Engineer: Which surface of 50S ribosomal protein L33 does this nanobody cover? Both chains are numbered sequentially, without an antibody scheme.

Target: MAFRTEEMKSYKTVVVCDDCGKEELLCKTNCPPSFDTRMSGALSKGYTFKKEGNHFKNYCERCKQKHNDL

Starting nanobody: QVQLQESGGGLVQPGGSLRLSCAASGDPGILIYAGWYRQAPGHQRELVAVKIRLQGPRYTESVKGRFTISRDNARKMVYLQMNSLKPEDTAVYYCNADYIDDYDDNGYADDYWGQGTQVTVSS

Folding the sequences together gives this model.
Amino acid sequence: MAFRTEEMKSYKTVVVCDDCGKEELLCKTNCPPSFDTRMSGALSKGYTFKKEGNHFKNYCERCKQKHNDL
Amino acid sequence: QVQLQESGGGLVQPGGSLRLSCAASGDPGILIYAGWYRQAPGHQRELVAVKIRLQGPRYTESVKGRFTISRDNARKMVYLQMNSLKPEDTAVYYCNADYIDDYDDNGYADDYWGQGTQVTVSS
């Protein structure tokens, strides 16, 4: 009697607000998602991205109101 | 290495139009941010227009409705269409672009600047 059992990796990707730490689940996948997949997912959850120097930060729907300057 | 080169500046009469271009060389990664800045003599450099990837463009108030930032990812080009130009728009215009690695989780980008292109609007 022959059996084969294999482990499979999966990835859980969340976006994290840089102000309050709020997390939103974006996806669960068998491969790491692309940058565009992560960014589109965050935007669909109401997050926004802002340049702060050479560091890009993201803010949830509530916190982005504090960071609405140009 | 990545280098940015602006072109399309020049002398134009009030009410005229110019289109600035910014070409990136090399293999910089994913363009997350494109910005146009300008600096007139005796003034600080000011932000004119900004485009963050997958988000809508934003403009400083003095250029809204007259200037349009755009990009062509296939050609690695960033543009600024400047319409209804005024003498107050006279400045050196600088392209700023930030690139990120596809799998970066930390949000740090490589920041590049062009050398600038002169725009002169003269009555």

Analyst: It covers a helical stretch of the target from F35 to L43, strands bearing F49, K51 and F56, and the tail around L70. All the structures and binding outcomes we discuss are computed, not measured. Each step is compared with the parent, the best design so far.

Engineer: Characterise the binding outcome of R53I, D104Y and Y108R together.

Analyst: Impaired binding is predicted. In CDR2, R53 forms a salt bridge with target D36 and lies against F35 and M39, all of which isoleucine only grazes. In CDR3, Y104 adds contact with target F35 and R108 with N54, but backbone hydrogen bonds to H55 and F56 disappear. The lost charge pair may contribute, though the substitutions can't be separated here.

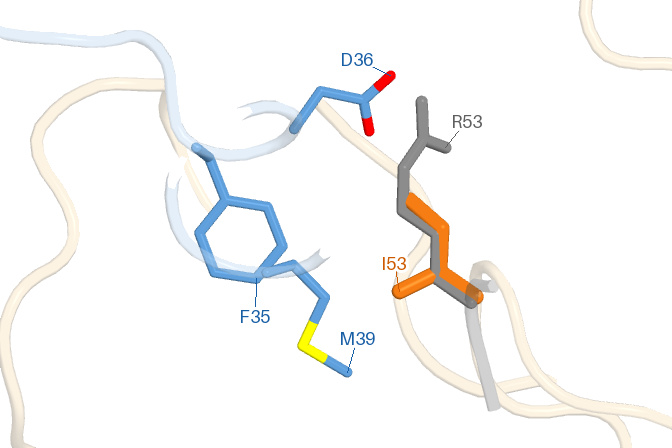
R53I beside target F35, D36 and M39, with the old side chain gray, the new one orange and target residues blue. The close-ups each come from a single predicted structure, whose polar contacts are dashed; the description keeps to bonds found in a majority of the models.

Engineer: What is the expected affinity change for Y108S alone?

Analyst: An expected increase, so this becomes the parent. Y108 rests on target H55, whereas serine makes no lasting contact, and the binder also loses some packing on F35, M39 and S40. The contacts don't explain the gain.

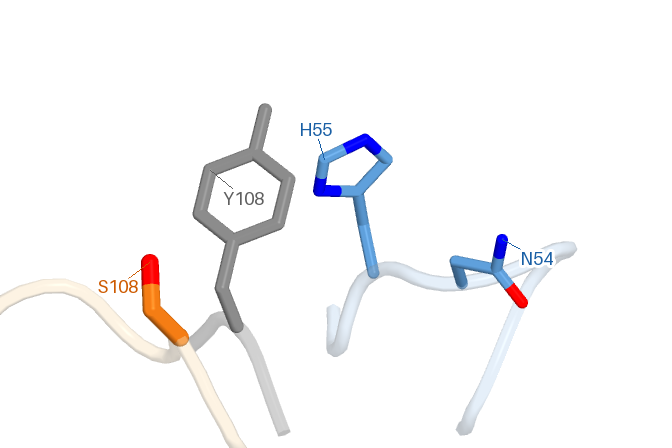
Y108S with target N54 and H55.

Engineer: After R58V, does the binder hold the target more or less tightly?

Analyst: Less tightly, the prediction suggests. R58 in CDR2 hydrogen-bonds to the target backbone at N68 and D69 and leans on L70. Valine keeps the L70 contact, but its side chain cannot donate hydrogen bonds, which probably leaves the tail less well held.

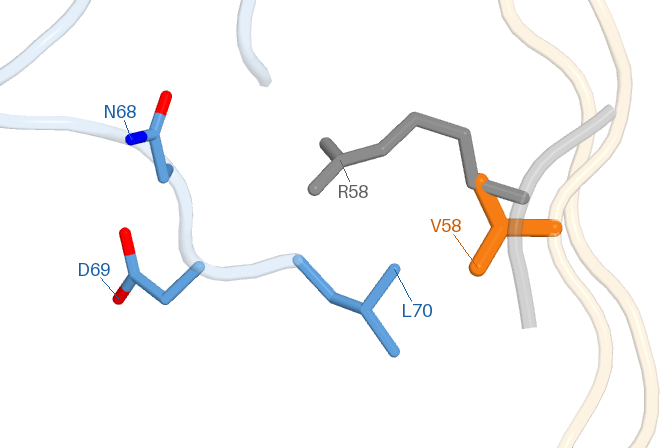
R58V with target N68, D69 and L70.

Engineer: Can you tell me whether Y33R improves or worsens binding?

Analyst: It worsens predicted binding. Y33 in CDR1 sits against target K51 and F56. Arginine reaches both, but brings a positive charge close to K51, and the hydrogen bond from binder N96 to that lysine is lost. Repulsion is a plausible cause.

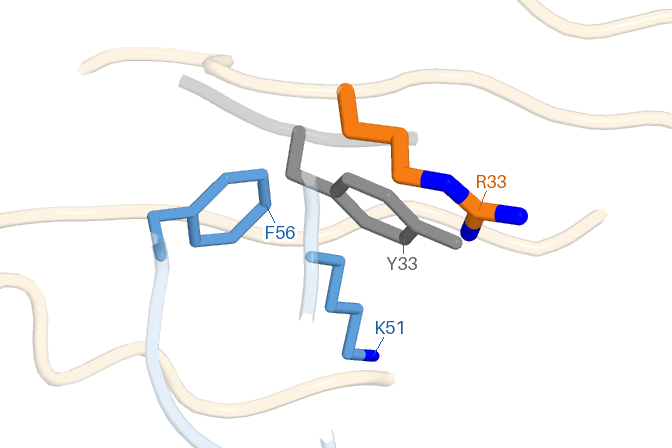
Y33R with target K51 and F56.

Engineer: How would you characterise D98W?

Analyst: Computed binding is essentially unchanged, so the parent stays. D98 in CDR3 forms a salt bridge with target K51 and touches F56. Tryptophan spreads over K51, N54, H55 and F56, but K51 loses its pairing with binder D98 and D111. The broader packing may offset the lost charge interactions.

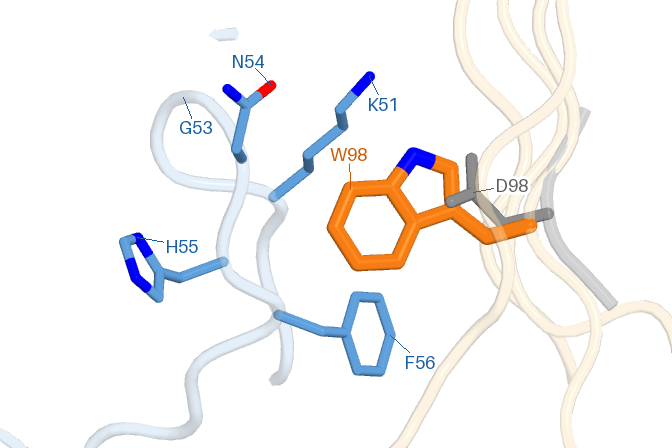
D98W with target K51, N54, H55 and F56.

Engineer: What affinity change is expected from Y33W, Y59M and D111Y?

Analyst: A predicted decrease. W33 meets target K51 and F56 as tyrosine does, and position 59 in CDR2 only brushes L70 either way. In CDR3, Y111 gives up the salt bridge to K51 for packing and a hydrogen bond with target N54. No substitution can be singled out.

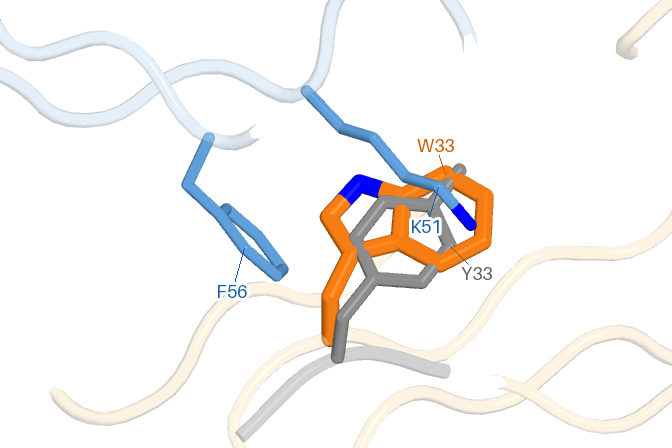
Y33W with target K51 and F56.

Engineer: With Y33I, is binding stronger or weaker?

Analyst: Much weaker, as modelled. No reliable bound arrangement emerges, so there are no new contacts to compare. I infer that a short, branched side chain cannot replace the tyrosine ring against target K51 and F56.

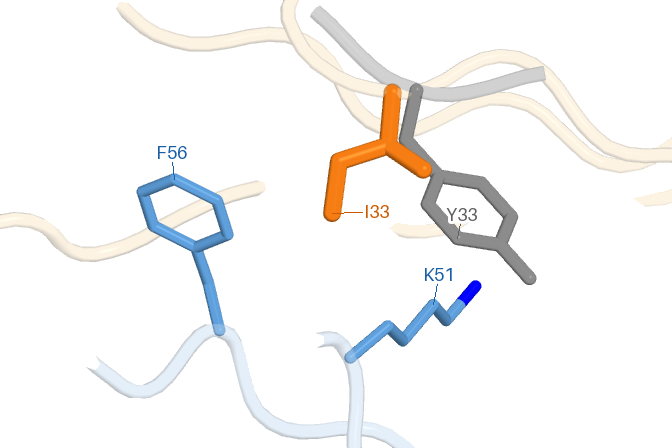
Y33I with target K51 and F56.

Engineer: Does L54I improve or worsen binding?

Analyst: Neither; it looks neutral in the prediction, and the parent stays. Binder L54 in CDR2 lies against the target helix at D36 and M39. Isoleucine keeps those contacts and adds S40 and L43. Either of these similarly sized hydrophobic residues seems to suit the helix.

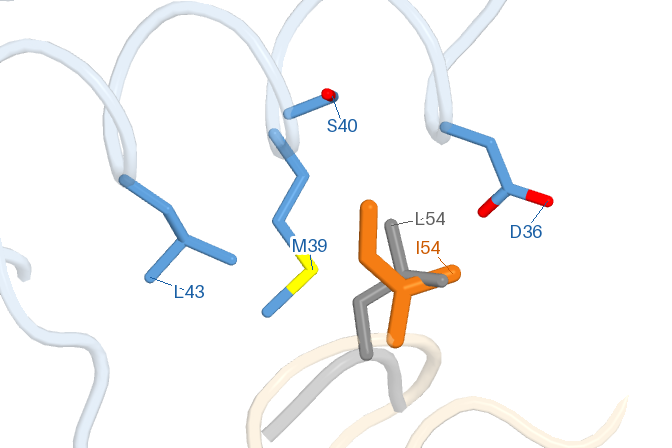
L54I with target D36, M39, S40 and L43.

Engineer: Characterise the outcome of Y33K, I52M and I100V.

Analyst: Severely impaired binding is predicted. K33 keeps target F56 but loses K51, and binder N96 no longer hydrogen-bonds to K51. M52 in CDR2 retains target F49 and adds F56, while V100 in CDR3 stays on F35. The earlier single substitutions make position 33 a suspect, without proving it responsible here.

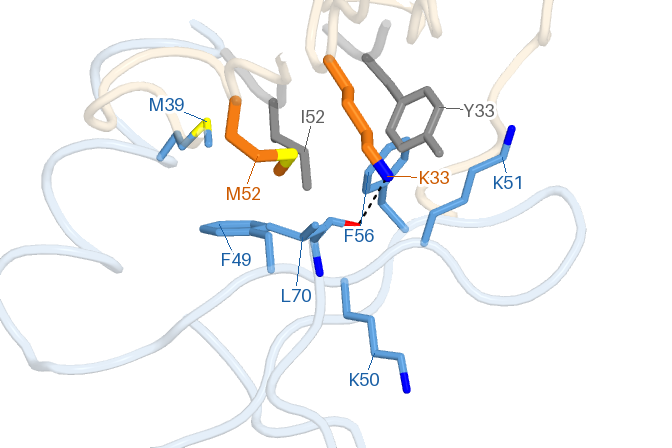
I52M and Y33K with target F49, K50, K51 and F56.

Engineer: What is the expected affinity change for I32F, G107L and D111S?

Analyst: A large predicted increase, and all three enter the parent. In CDR1, F32 keeps isoleucine's contacts with target F35 and F56 and also reaches M39. In CDR3, L107 settles against F56, where glycine has no stable contact. S111 replaces the salt bridge to target K51 with a hydrogen bond. Fuller coverage of the hydrophobic patch is a reasonable explanation, but the credit belongs to the set.

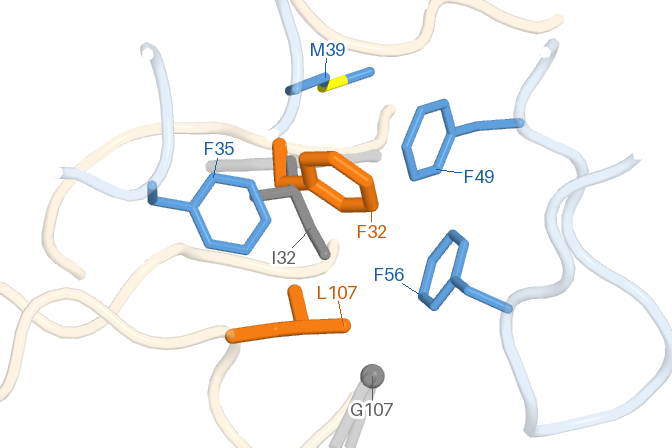
I32F and G107L with target F35, M39, F49 and F56.

Engineer: After R58Y, is the grip tighter or looser?

Analyst: Far looser, by the prediction. Like valine, tyrosine touches target L70 but makes none of arginine's hydrogen bonds to the N68 and D69 backbone. Binder V50 also loses L70, and I52 loses F49 and K50. Arginine's reach and hydrogen-bond donors appear to matter more here than hydrophobic bulk.

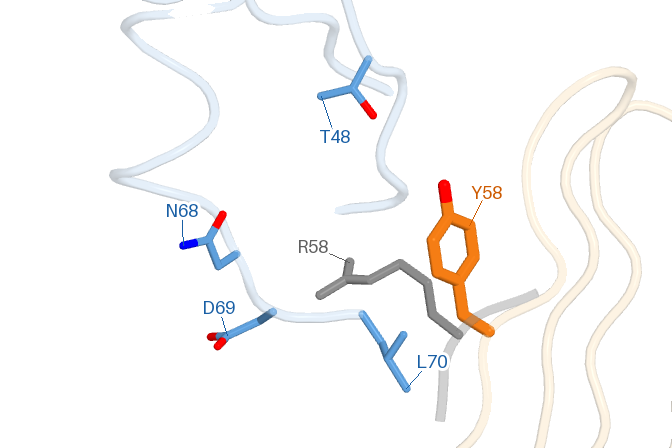
R58Y with target T48, N68, D69 and L70.

Engineer: Can you tell me whether I52L, D105N and L107F help or hurt?

Analyst: They hurt predicted binding badly. L52 keeps target F49 but exchanges K50 for F56, and F107 touches F35 as well as F56. In CDR3, N105 loses aspartate's packing and hydrogen bond with target F35, while binder N106 loses its bond to R38. Disturbing this polar network may outweigh the added aromatic contact, though the causes are entangled.

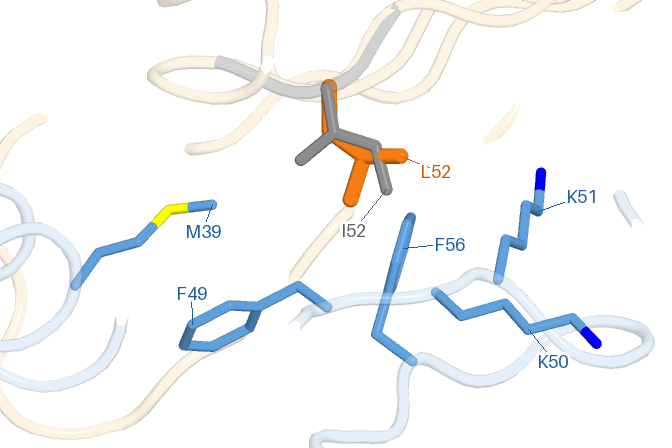
I52L with target M39, F49, K50, K51 and F56.

Engineer: How do L54V, D98Y and D105I affect binding?

Analyst: They greatly impair it in the model. V54 keeps target M39 and trades S40 for D36. Y98 touches target K51 without a salt bridge, and binder N96 and S111 stop hydrogen-bonding to it. I105 rests on target F35, but the hydrogen bonds to F35 and R38 go. These combined polar losses could explain the drop.

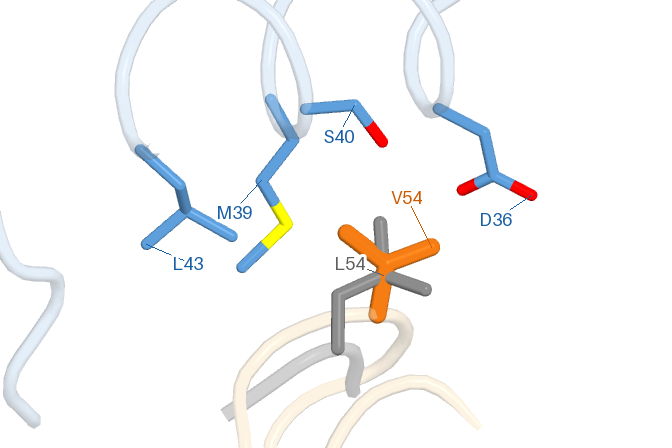
L54V with target D36, M39, S40 and L43.

Engineer: What affinity change is expected for L54G?

Analyst: A computed decrease. Leucine covers target M39 and S40, while glycine only skims L43. Since isoleucine is tolerated in the earlier parent, the position seems to need hydrophobic bulk rather than leucine specifically.

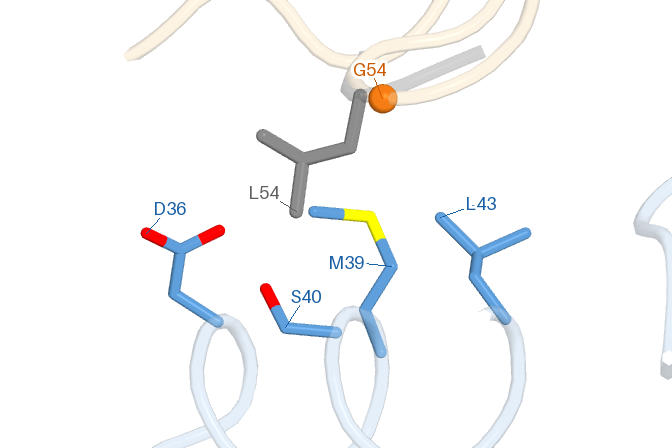
L54G with target D36, M39, S40 and L43.

Engineer: After Y59G, does the binder bind more or less strongly?

Analyst: Less strongly, the model suggests. Both residues hardly meet target L70, so direct contact explains little. However, neighbouring R58 loses its hydrogen bond to target D69, and binder D105 loses those to F35 and R38. Tyrosine may support the binder's shape, which flexible glycine would do less well.

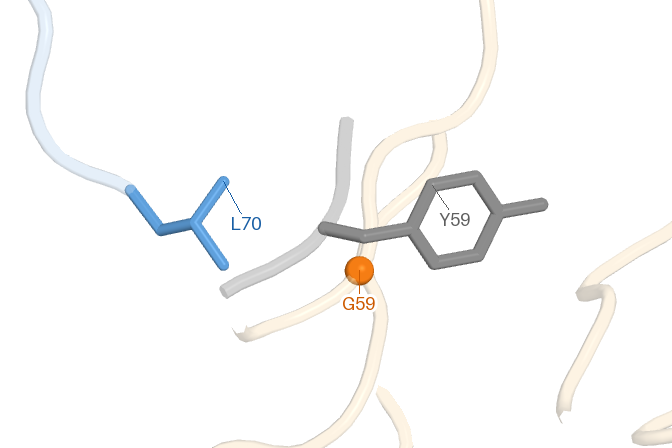
Y59G with target L70.

Engineer: Does R53I on its own improve or worsen binding?

Analyst: It sharply worsens predicted binding. The salt bridge to target D36 gives way to packing on F35. Binder D105 gains a salt bridge with target R38, but the hydrogen bonds from D105 and N106 to that helix vanish. With the substitution isolated, the D36 charge pair looks important, perhaps also for aligning the helix with CDR3.

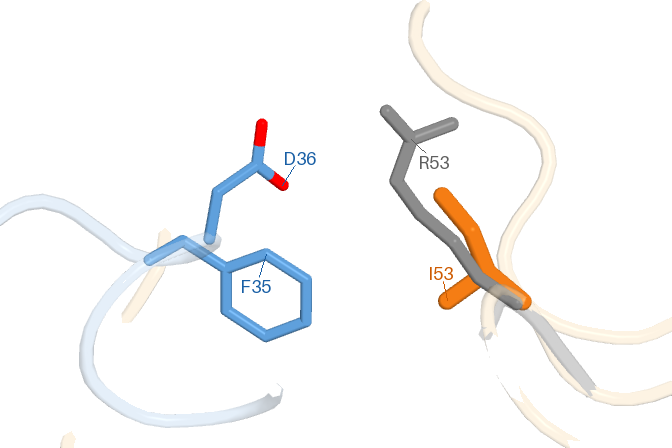
R53I with target F35 and D36.

Engineer: Which design comes out best overall?

Analyst: The one carrying I32F, G107L, Y108S and D111S. It is predicted to bind far better than the start, with a confidently modelled interface.

Final nanobody: QVQLQESGGGLVQPGGSLRLSCAASGDPGILFYAGWYRQAPGHQRELVAVKIRLQGPRYTESVKGRFTISRDNARKMVYLQMNSLKPEDTAVYYCNADYIDDYDDNLSADSYWGQGTQVTVSS

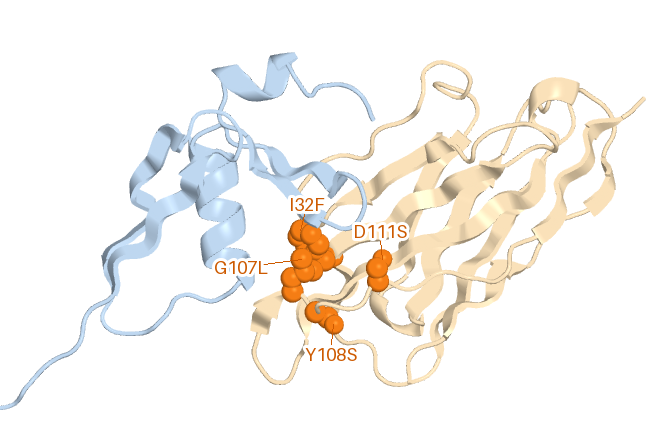
The whole final complex, with the target pale blue, the binder pale orange and side chains that differ from the start as orange spheres.

Engineer: So what does this target want from a binder?

Analyst: The predictions favor hydrophobic coverage with well-placed polar partners around it. Binder F32, I100 and L107 cover the patch formed by target F35, M39 and F56, and I52 lies on F49 and K50. Position 54 suits leucine or isoleucine against the helix, and position 33 favors tyrosine against target K51 and F56.

Among the polar contacts, they favor arginine at 53 for target D36 and at 58 for the tail backbone. Binder N96, D98 and S111 engage target K51, although tryptophan at 98 is tolerated in an earlier parent. Binder D105 and N106 bond to the target at F35 and R38, but the evidence for keeping D105 comes only from combined substitutions. At 108, serine is preferred to tyrosine.

They argue against a positive charge or a short branched residue at 33, glycine at 54 or 59, and exchanging either arginine for hydrophobic packing.